# A Helical Minibinder on the Surface of a VapC Toxin

The surface covered by this binder was made of several target helices and the edge of a strand, with hydrophobic side chains lying among charged and polar ones. It belongs to a type II toxin-antitoxin system VapC family toxin from Candidatus Micrarchaeota. All structures and binding effects described here were computed, not measured.

Target sequence: MERICLDFETTLDFLRGDHATVEKLTYYANREEICISSITLFNLLEAVSKRDVVISFANNVKVLQFDRKAAVIASNISAELKERSADPPIESIIIAAVCMANDAYLFTKKPANFAGIRGLKKV

Starting binder: MSKIFKEVEEEFEELLKNSKGMSLQAFFFSLAKIIEDAVAENNVITEEVVDRFVELVEEAMEKKKKQDEEDDDDDDDDN

Folding the sequences together gives this model.
Amino acid sequence: MERICLDFETTLDFLRGDHATVEKLTYYANREEICISSITLFNLLEAVSKRDVVISFANNVKVLQFDRKAAVIASNISAELKERSADPPIESIIIAAVCMANDAYLFTKKPANFAGIRGLKKV
Amino acid sequence: MSKIFKEVEEEFEELLKNSKGMSLQAFFFSLAKIIEDAVAENNVITEEVVDRFVELVEEAMEKKKKQDEEDDDDDDDDN
């Protein structure tokens, strides 16, 4: 049983009822543990007008924290990216660090946002 | 409109009857799939419909949690 951490876009598509996304995540939810990061929860609360939809979802998945361990990992990722002149968005670095701190696979619809982050497991 | 809610409630109840051993998360995502299928058939979404779906999901999740607690209690004699 693995942990599958969803990015913002994947989760938003699920909440909007995108057929392919709902079908795929239902498949994984029967086999693996579905997670989101706390930064993704924040972004969902900002983007989705029906707060109850977001809260209901969050109550039924694991919410992974950007804690001390993840913060150290994020710092290491940032340093390595500077050495290689890669420049992913800061939120992508945070999400990647949360995944790595929790030994989770990232499920993303925006793989370019995570380009250059070594050691990040992806679905 | 009341037809879509009745169909969803019936499918939720059938899923609950067949959900032994299914995790709470798997059950939740299965409820979401039932809703997505029902919405696709009827092609109508309003705030009232969304509010009602959230209520139905919460009710089904409570029933599943209670069912899981009762199943666990059947085999628990460590108290």

The 79-residue binder met the target through its second and third helices. Each round edited the baseline, the best design up to that point, and was compared with it.

## Round 1

Arginine in place of Ala26, leucine in place of Phe29, glutamate in place of Ala32 and serine in place of Glu47 lowered predicted affinity sharply. No reliable binding pose emerged. The binder's Phe29 had lain among target Phe14, Leu25, Thr26, Ala29, Ile34, Phe57 and Val61, and its Ala32 had also touched Phe14. Shrinking one side chain and charging the other may have spoiled this hydrophobic cluster, although no edit was isolated.

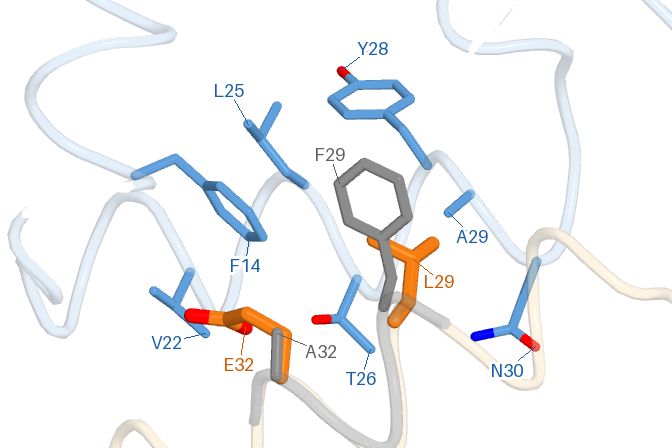
Leu29 and Glu32, overlaid on the earlier pose near target Phe14, Leu25 and Ala29, with old side chains gray, new ones orange and target residues blue. These views use one predicted model apiece and draw its polar contacts as dashes; the text counts only contacts that most of the models share.

## Round 2

With threonine in place of Gln25, the design was predicted to bind far more weakly. Glutamine had touched target Glu33 and Ile34 and hydrogen-bonded to the Ile34 backbone. Threonine still touched Ile34 but bonded to the backbone of Asn60 instead, probably because it was too short to reach the strand's backbone.

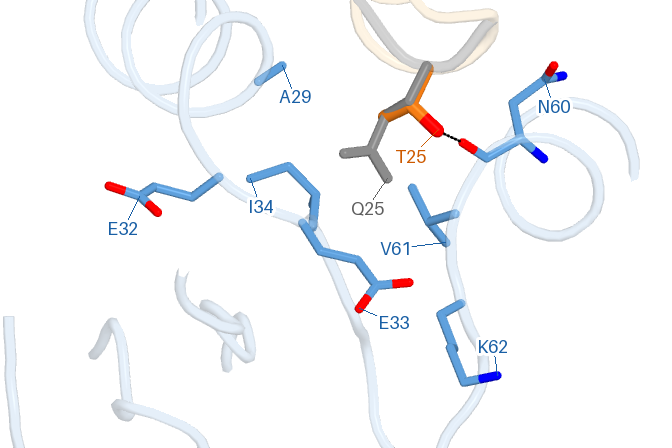
Threonine in place of Gln25, near target Glu33, Ile34 and Asn60.

## Round 3

Aspartate in place of Glu36, glutamate in place of Asp51, threonine in place of Val57 and glutamine in place of Met61 gave a much weaker predicted binder. The shorter Asp36 kept the hydrogen bond to target His19 but lost contact with Gly17. The salt bridge from position 51 to target Lys50 survived, and Gln61 gained a hydrogen bond to target Asn60. These modest changes did not explain so large a fall.

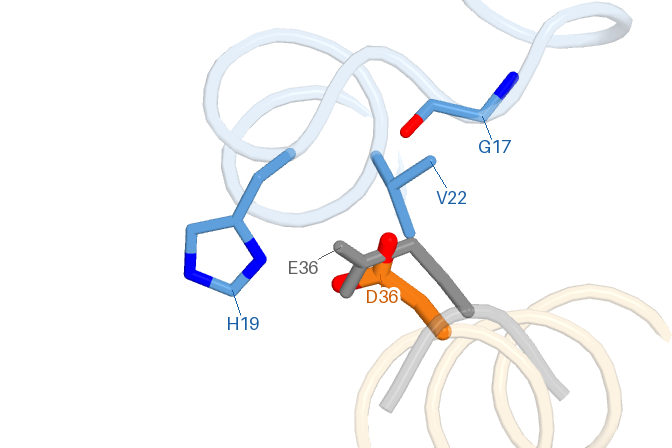
Aspartate in place of Glu36, near target Gly17, His19 and Val22.

## Round 4

Tyrosine in place of Glu36 left predicted affinity essentially unchanged. The ring lay against target Phe14, Gly17 and Val22, and hydrogen bonds to the Phe14 and Leu15 backbone replaced the one to His19. The exchange appeared even, and the starting design remained the baseline.

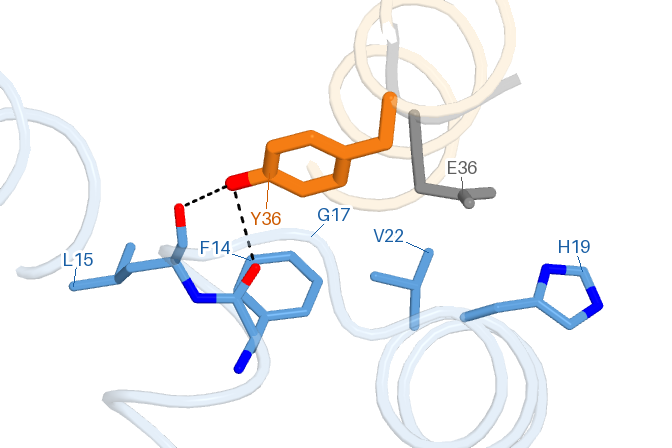
Tyrosine in place of Glu36, near target Phe14, Leu15 and His19.

## Round 5

The design with tyrosine in place of both Phe29 and Glu36, glutamate in place of Asp51 and arginine in place of Met61 was far inferior by the score. It could not be placed on the target with confidence. Since Tyr36 had been tolerated alone, one plausible cause was the hydroxyl of Tyr29, which is costly to bury among hydrocarbon side chains.

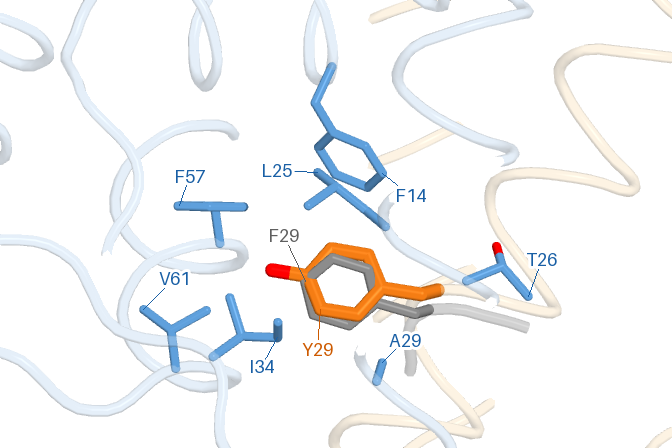
Tyrosine in place of Phe29, with target Phe14, Ile34, Phe57 and Val61.

## Round 6

Proline in place of Glu55 raised predicted affinity, and this design became the baseline. Neither residue made lasting contact with the target. Elsewhere, binder Thr46 and Glu47 gained contact with target Arg16, and the Glu47 backbone hydrogen-bonded to target Lys50. Proline interrupts helical hydrogen bonding, so it may have bent the third helix and repositioned its beginning.

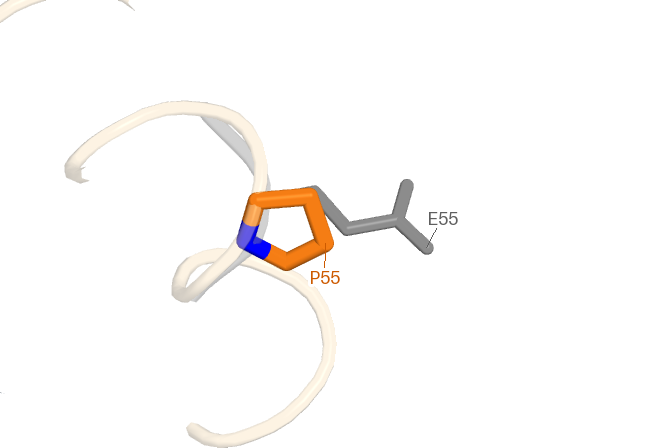
Proline in place of Glu55, with no target residue close enough to draw.

## Round 7

Predicted affinity fell steeply with glutamate in place of Phe28, asparagine in place of Phe29, glutamate in place of Thr46 and glutamine in place of Met61. The pose became uncertain. Binder Phe28 had rested on target Phe57 and Asn60, so both rings facing Phe57 had given way to polar groups. That was the likeliest source of the loss.

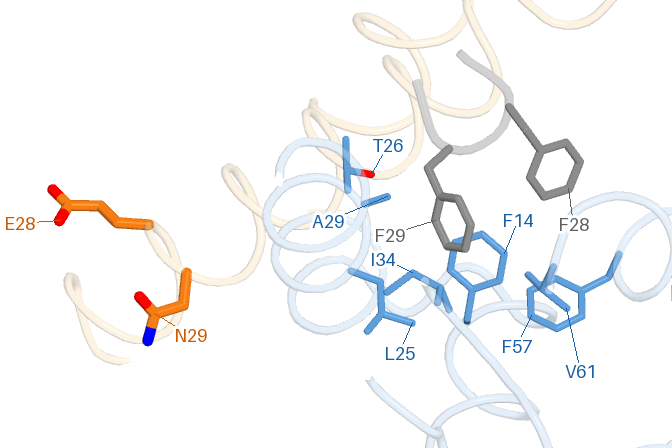
Glu28 and Asn29, overlaid on the earlier pose near target Phe14, Ile34 and Phe57.

## Round 8

With tyrosine in place of Glu36, leucine in place of Thr46, arginine in place of Lys65 and glycine in place of Asp76, the design was expected to be a stronger binder. All four edits entered the baseline. Tyr36 again covered target Phe14, Gly17 and Val22 and bonded to the Phe14 backbone. Leu46 took over the contact with target Arg16, whose aliphatic stem could suit a hydrophobic partner. Positions 65 and 76 stayed off the interface. Because Tyr36 alone had been neutral on the starting design, the gain could be credited only to the combination.

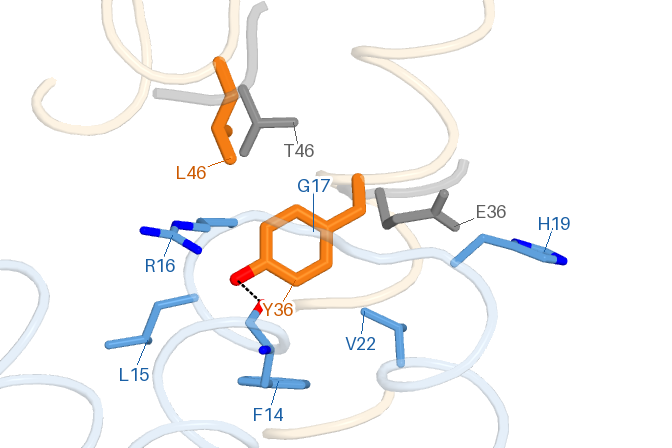
Tyr36 and Leu46, near target Phe14, Arg16, Gly17 and Val22.

## Round 9

Aspartate in place of Phe29 was predicted to weaken binding greatly. This edit alone left no dependable pose. A short carboxylate could presumably neither fill the ring's space nor make up for the water it would shed in that hydrophobic patch.

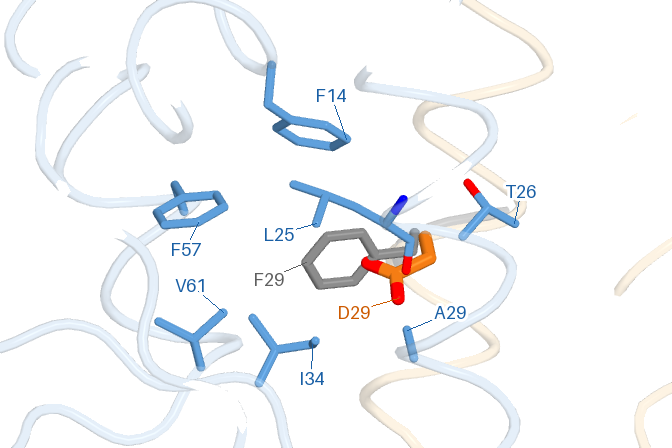
Aspartate in place of Phe29, overlaid on the earlier pose near target Phe14, Leu25 and Phe57.

## Round 10

Methionine in place of Ala26, asparagine in place of Tyr36, tyrosine in place of Glu47 and glutamate in place of Asp51 produced a design expected to bind more weakly. Asn36 bonded to target His19 but left Phe14 and Gly17. Glu51 lost the salt bridge to target Lys50 and came near the like charge of Asp52, while binder Phe29 lost contact with target Phe57. These costs apparently outweighed new contacts from Met26 to target Ala29 and from Tyr47 to target Ser49.

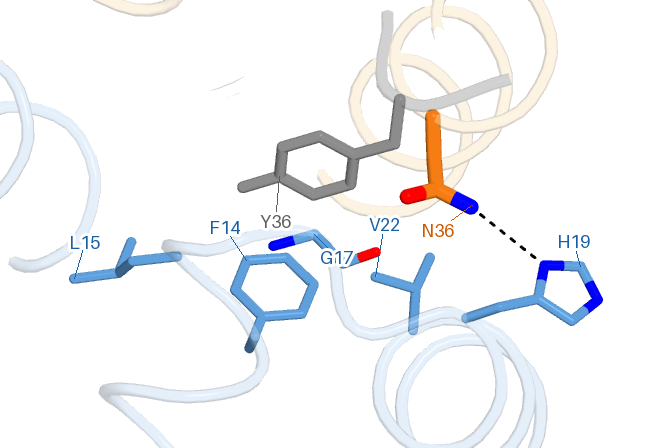
Asparagine in place of Tyr36, near target Phe14, His19 and Val22.

## Round 11

Predicted affinity fell with tryptophan in place of Val57. The large ring only grazed target Ser56, as valine had, and binder Val54 lost contact with target Asp52. The added bulk may have nudged the helix without finding a surface to cover.

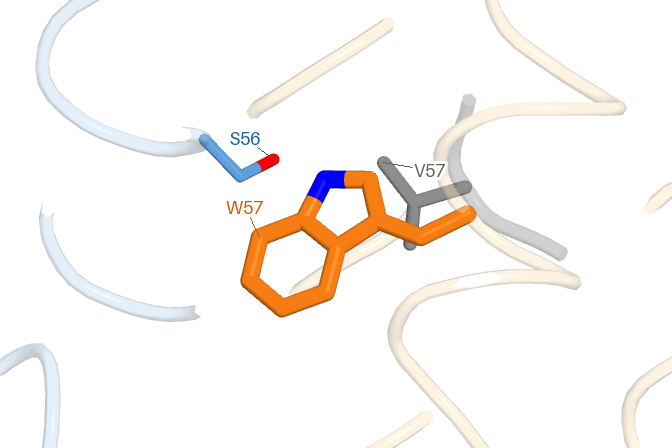
Tryptophan in place of Val57, near target Ser56.

## Round 12

Glutamate in place of Asp77 made no real difference to predicted binding and was not kept. The edit preserved the charge in the binder's acidic tail, where neither residue engaged the target.

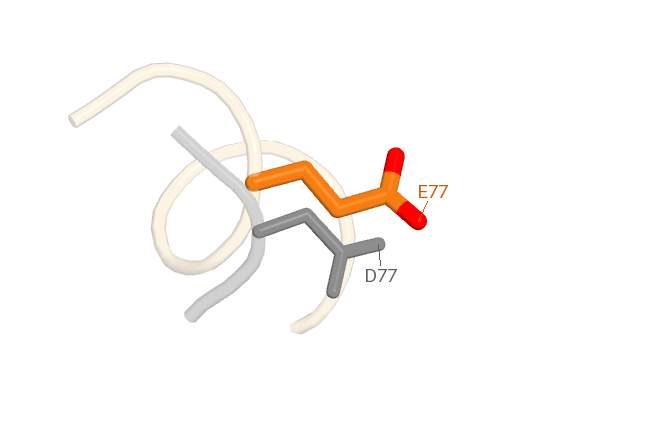
Glutamate in place of Asp77, with no target residue within drawing range.

## Round 13

Histidine in place of Phe29, aspartate in place of Ala32, glycine in place of Lys33 and methionine in place of Leu46 gave a far weaker predicted binder. No convincing pose remained. Two polar groups had replaced side chains that touched target Phe14. Glycine, a poor helix former, also removed a lysine that had lain against target Val22 and formed a salt bridge with Glu23. Any of these changes could have contributed.

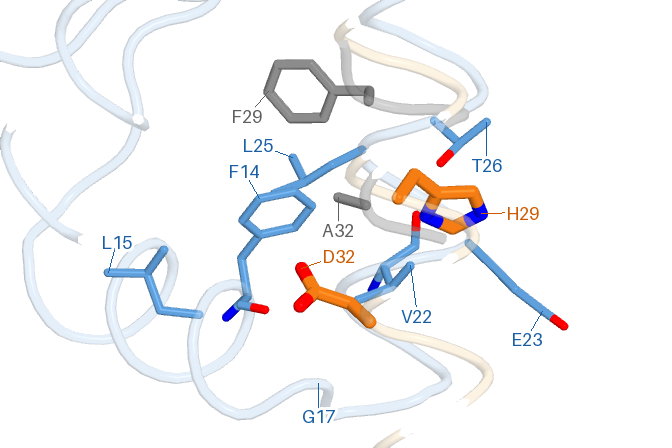
His29 and Asp32, with target Phe14, Val22 and Leu25.

## Round 14

The design with leucine in place of Ala26, Phe29 and Ala32, and glutamate in place of Lys33, was inferior by the score. Leu29 reached only target Phe14, and Glu33 lost the salt bridge to target Glu23. Leu32 kept its contact with Phe14, and Leu26 added one with target Ala29. Unlike the Leu29 design of round 1, this one retained a pose, perhaps because position 32 stayed hydrophobic, though the two differed elsewhere too.

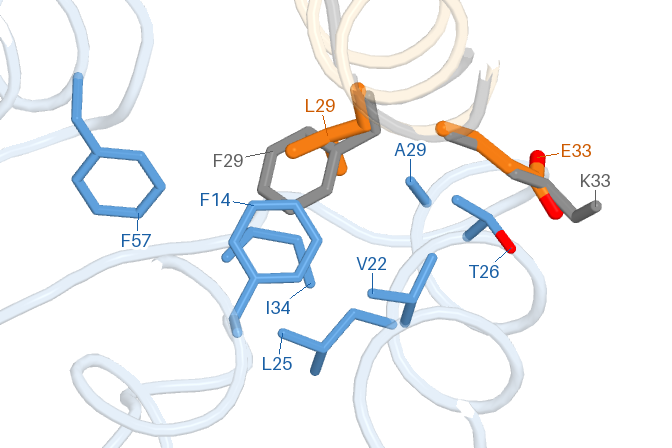
Leu29 and Glu33, near target Phe14, Val22 and Phe57.

## Round 15

With tryptophan in place of Gln25, predicted affinity dropped sharply. The indole touched target Met1, Ala29, Glu32 and Glu33 and bonded to the backbone of Ala29 and Glu32, but it abandoned Ile34. As with threonine, the hydrogen bond to the Ile34 backbone was gone, and other contacts seemed unable to replace it.

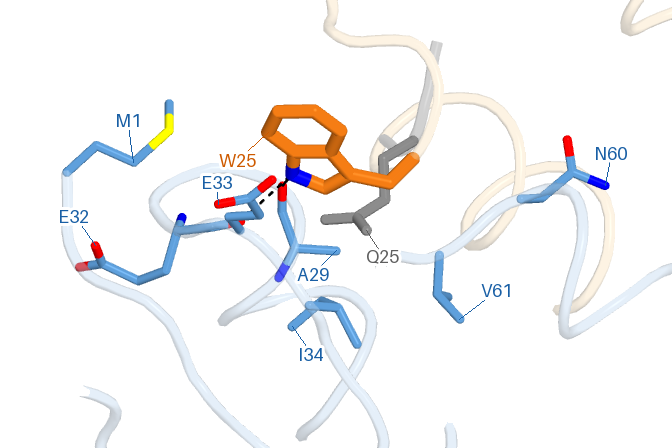
Tryptophan in place of Gln25, near target Ala29, Glu32, Glu33 and Ile34.

## Round 16

Leucine in place of Phe5, lysine in place of Glu10, methionine in place of Ala32 and aspartate in place of Glu48 left predicted affinity about level, so the baseline stood. Of the edited residues, only Met32 touched the target, meeting Phe14 as alanine had. A larger nonpolar side chain appeared to be tolerated there.

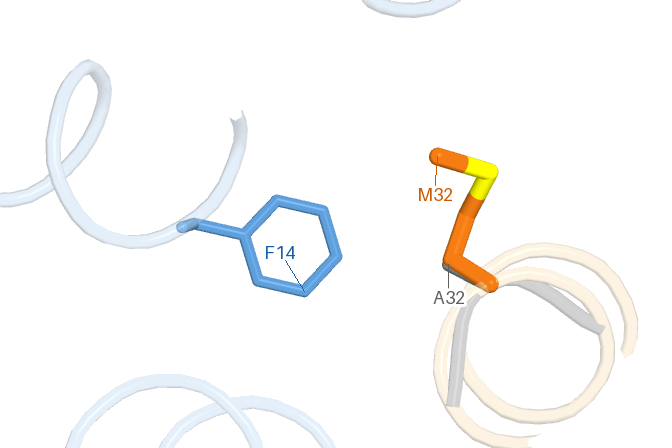
Methionine in place of Ala32, beside target Phe14.

## What the target favors

The best design came from round 8 and carried Tyr36, Leu46, Pro55, Arg65 and Gly76. It was predicted to bind more tightly than the starting design, through a confidently modelled interface.

Final binder: MSKIFKEVEEEFEELLKNSKGMSLQAFFFSLAKIIYDAVAENNVILEEVVDRFVPLVEEAMEKKRKQDEEDDDDDGDDN

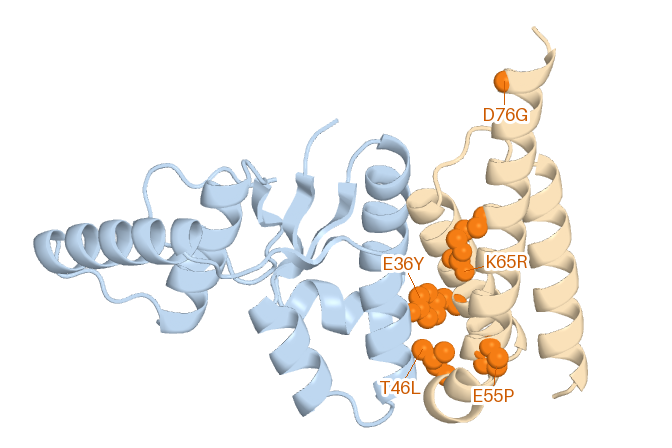
The final complex, with the target pale blue, the binder pale orange and side chains that differ from the start as orange spheres.

The predictions favored phenylalanine at binder position 29, filling the hydrophobic patch around target Phe14, Leu25, Ile34 and Phe57. Every design that replaced it scored worse, although only aspartate was tested alone. Binder Phe28 covered Phe57 beside it, and position 32 appeared to need a nonpolar side chain against Phe14. Glutamine at position 25, bonded to the target's Ile34 backbone, was strongly preferred to both a smaller and a larger residue.

Around this core, the best model paired binder Lys33 with target Glu23, Tyr36 with Phe14, Leu46 with Arg16, and Asp51 with Lys50, though none of these was shown to help by itself. Proline at position 55 was favored without touching the target. The predictions argued against polar or charged groups in the hydrophobic patch, against giving up the bond to Ile34, and against tryptophan's bulk at position 57.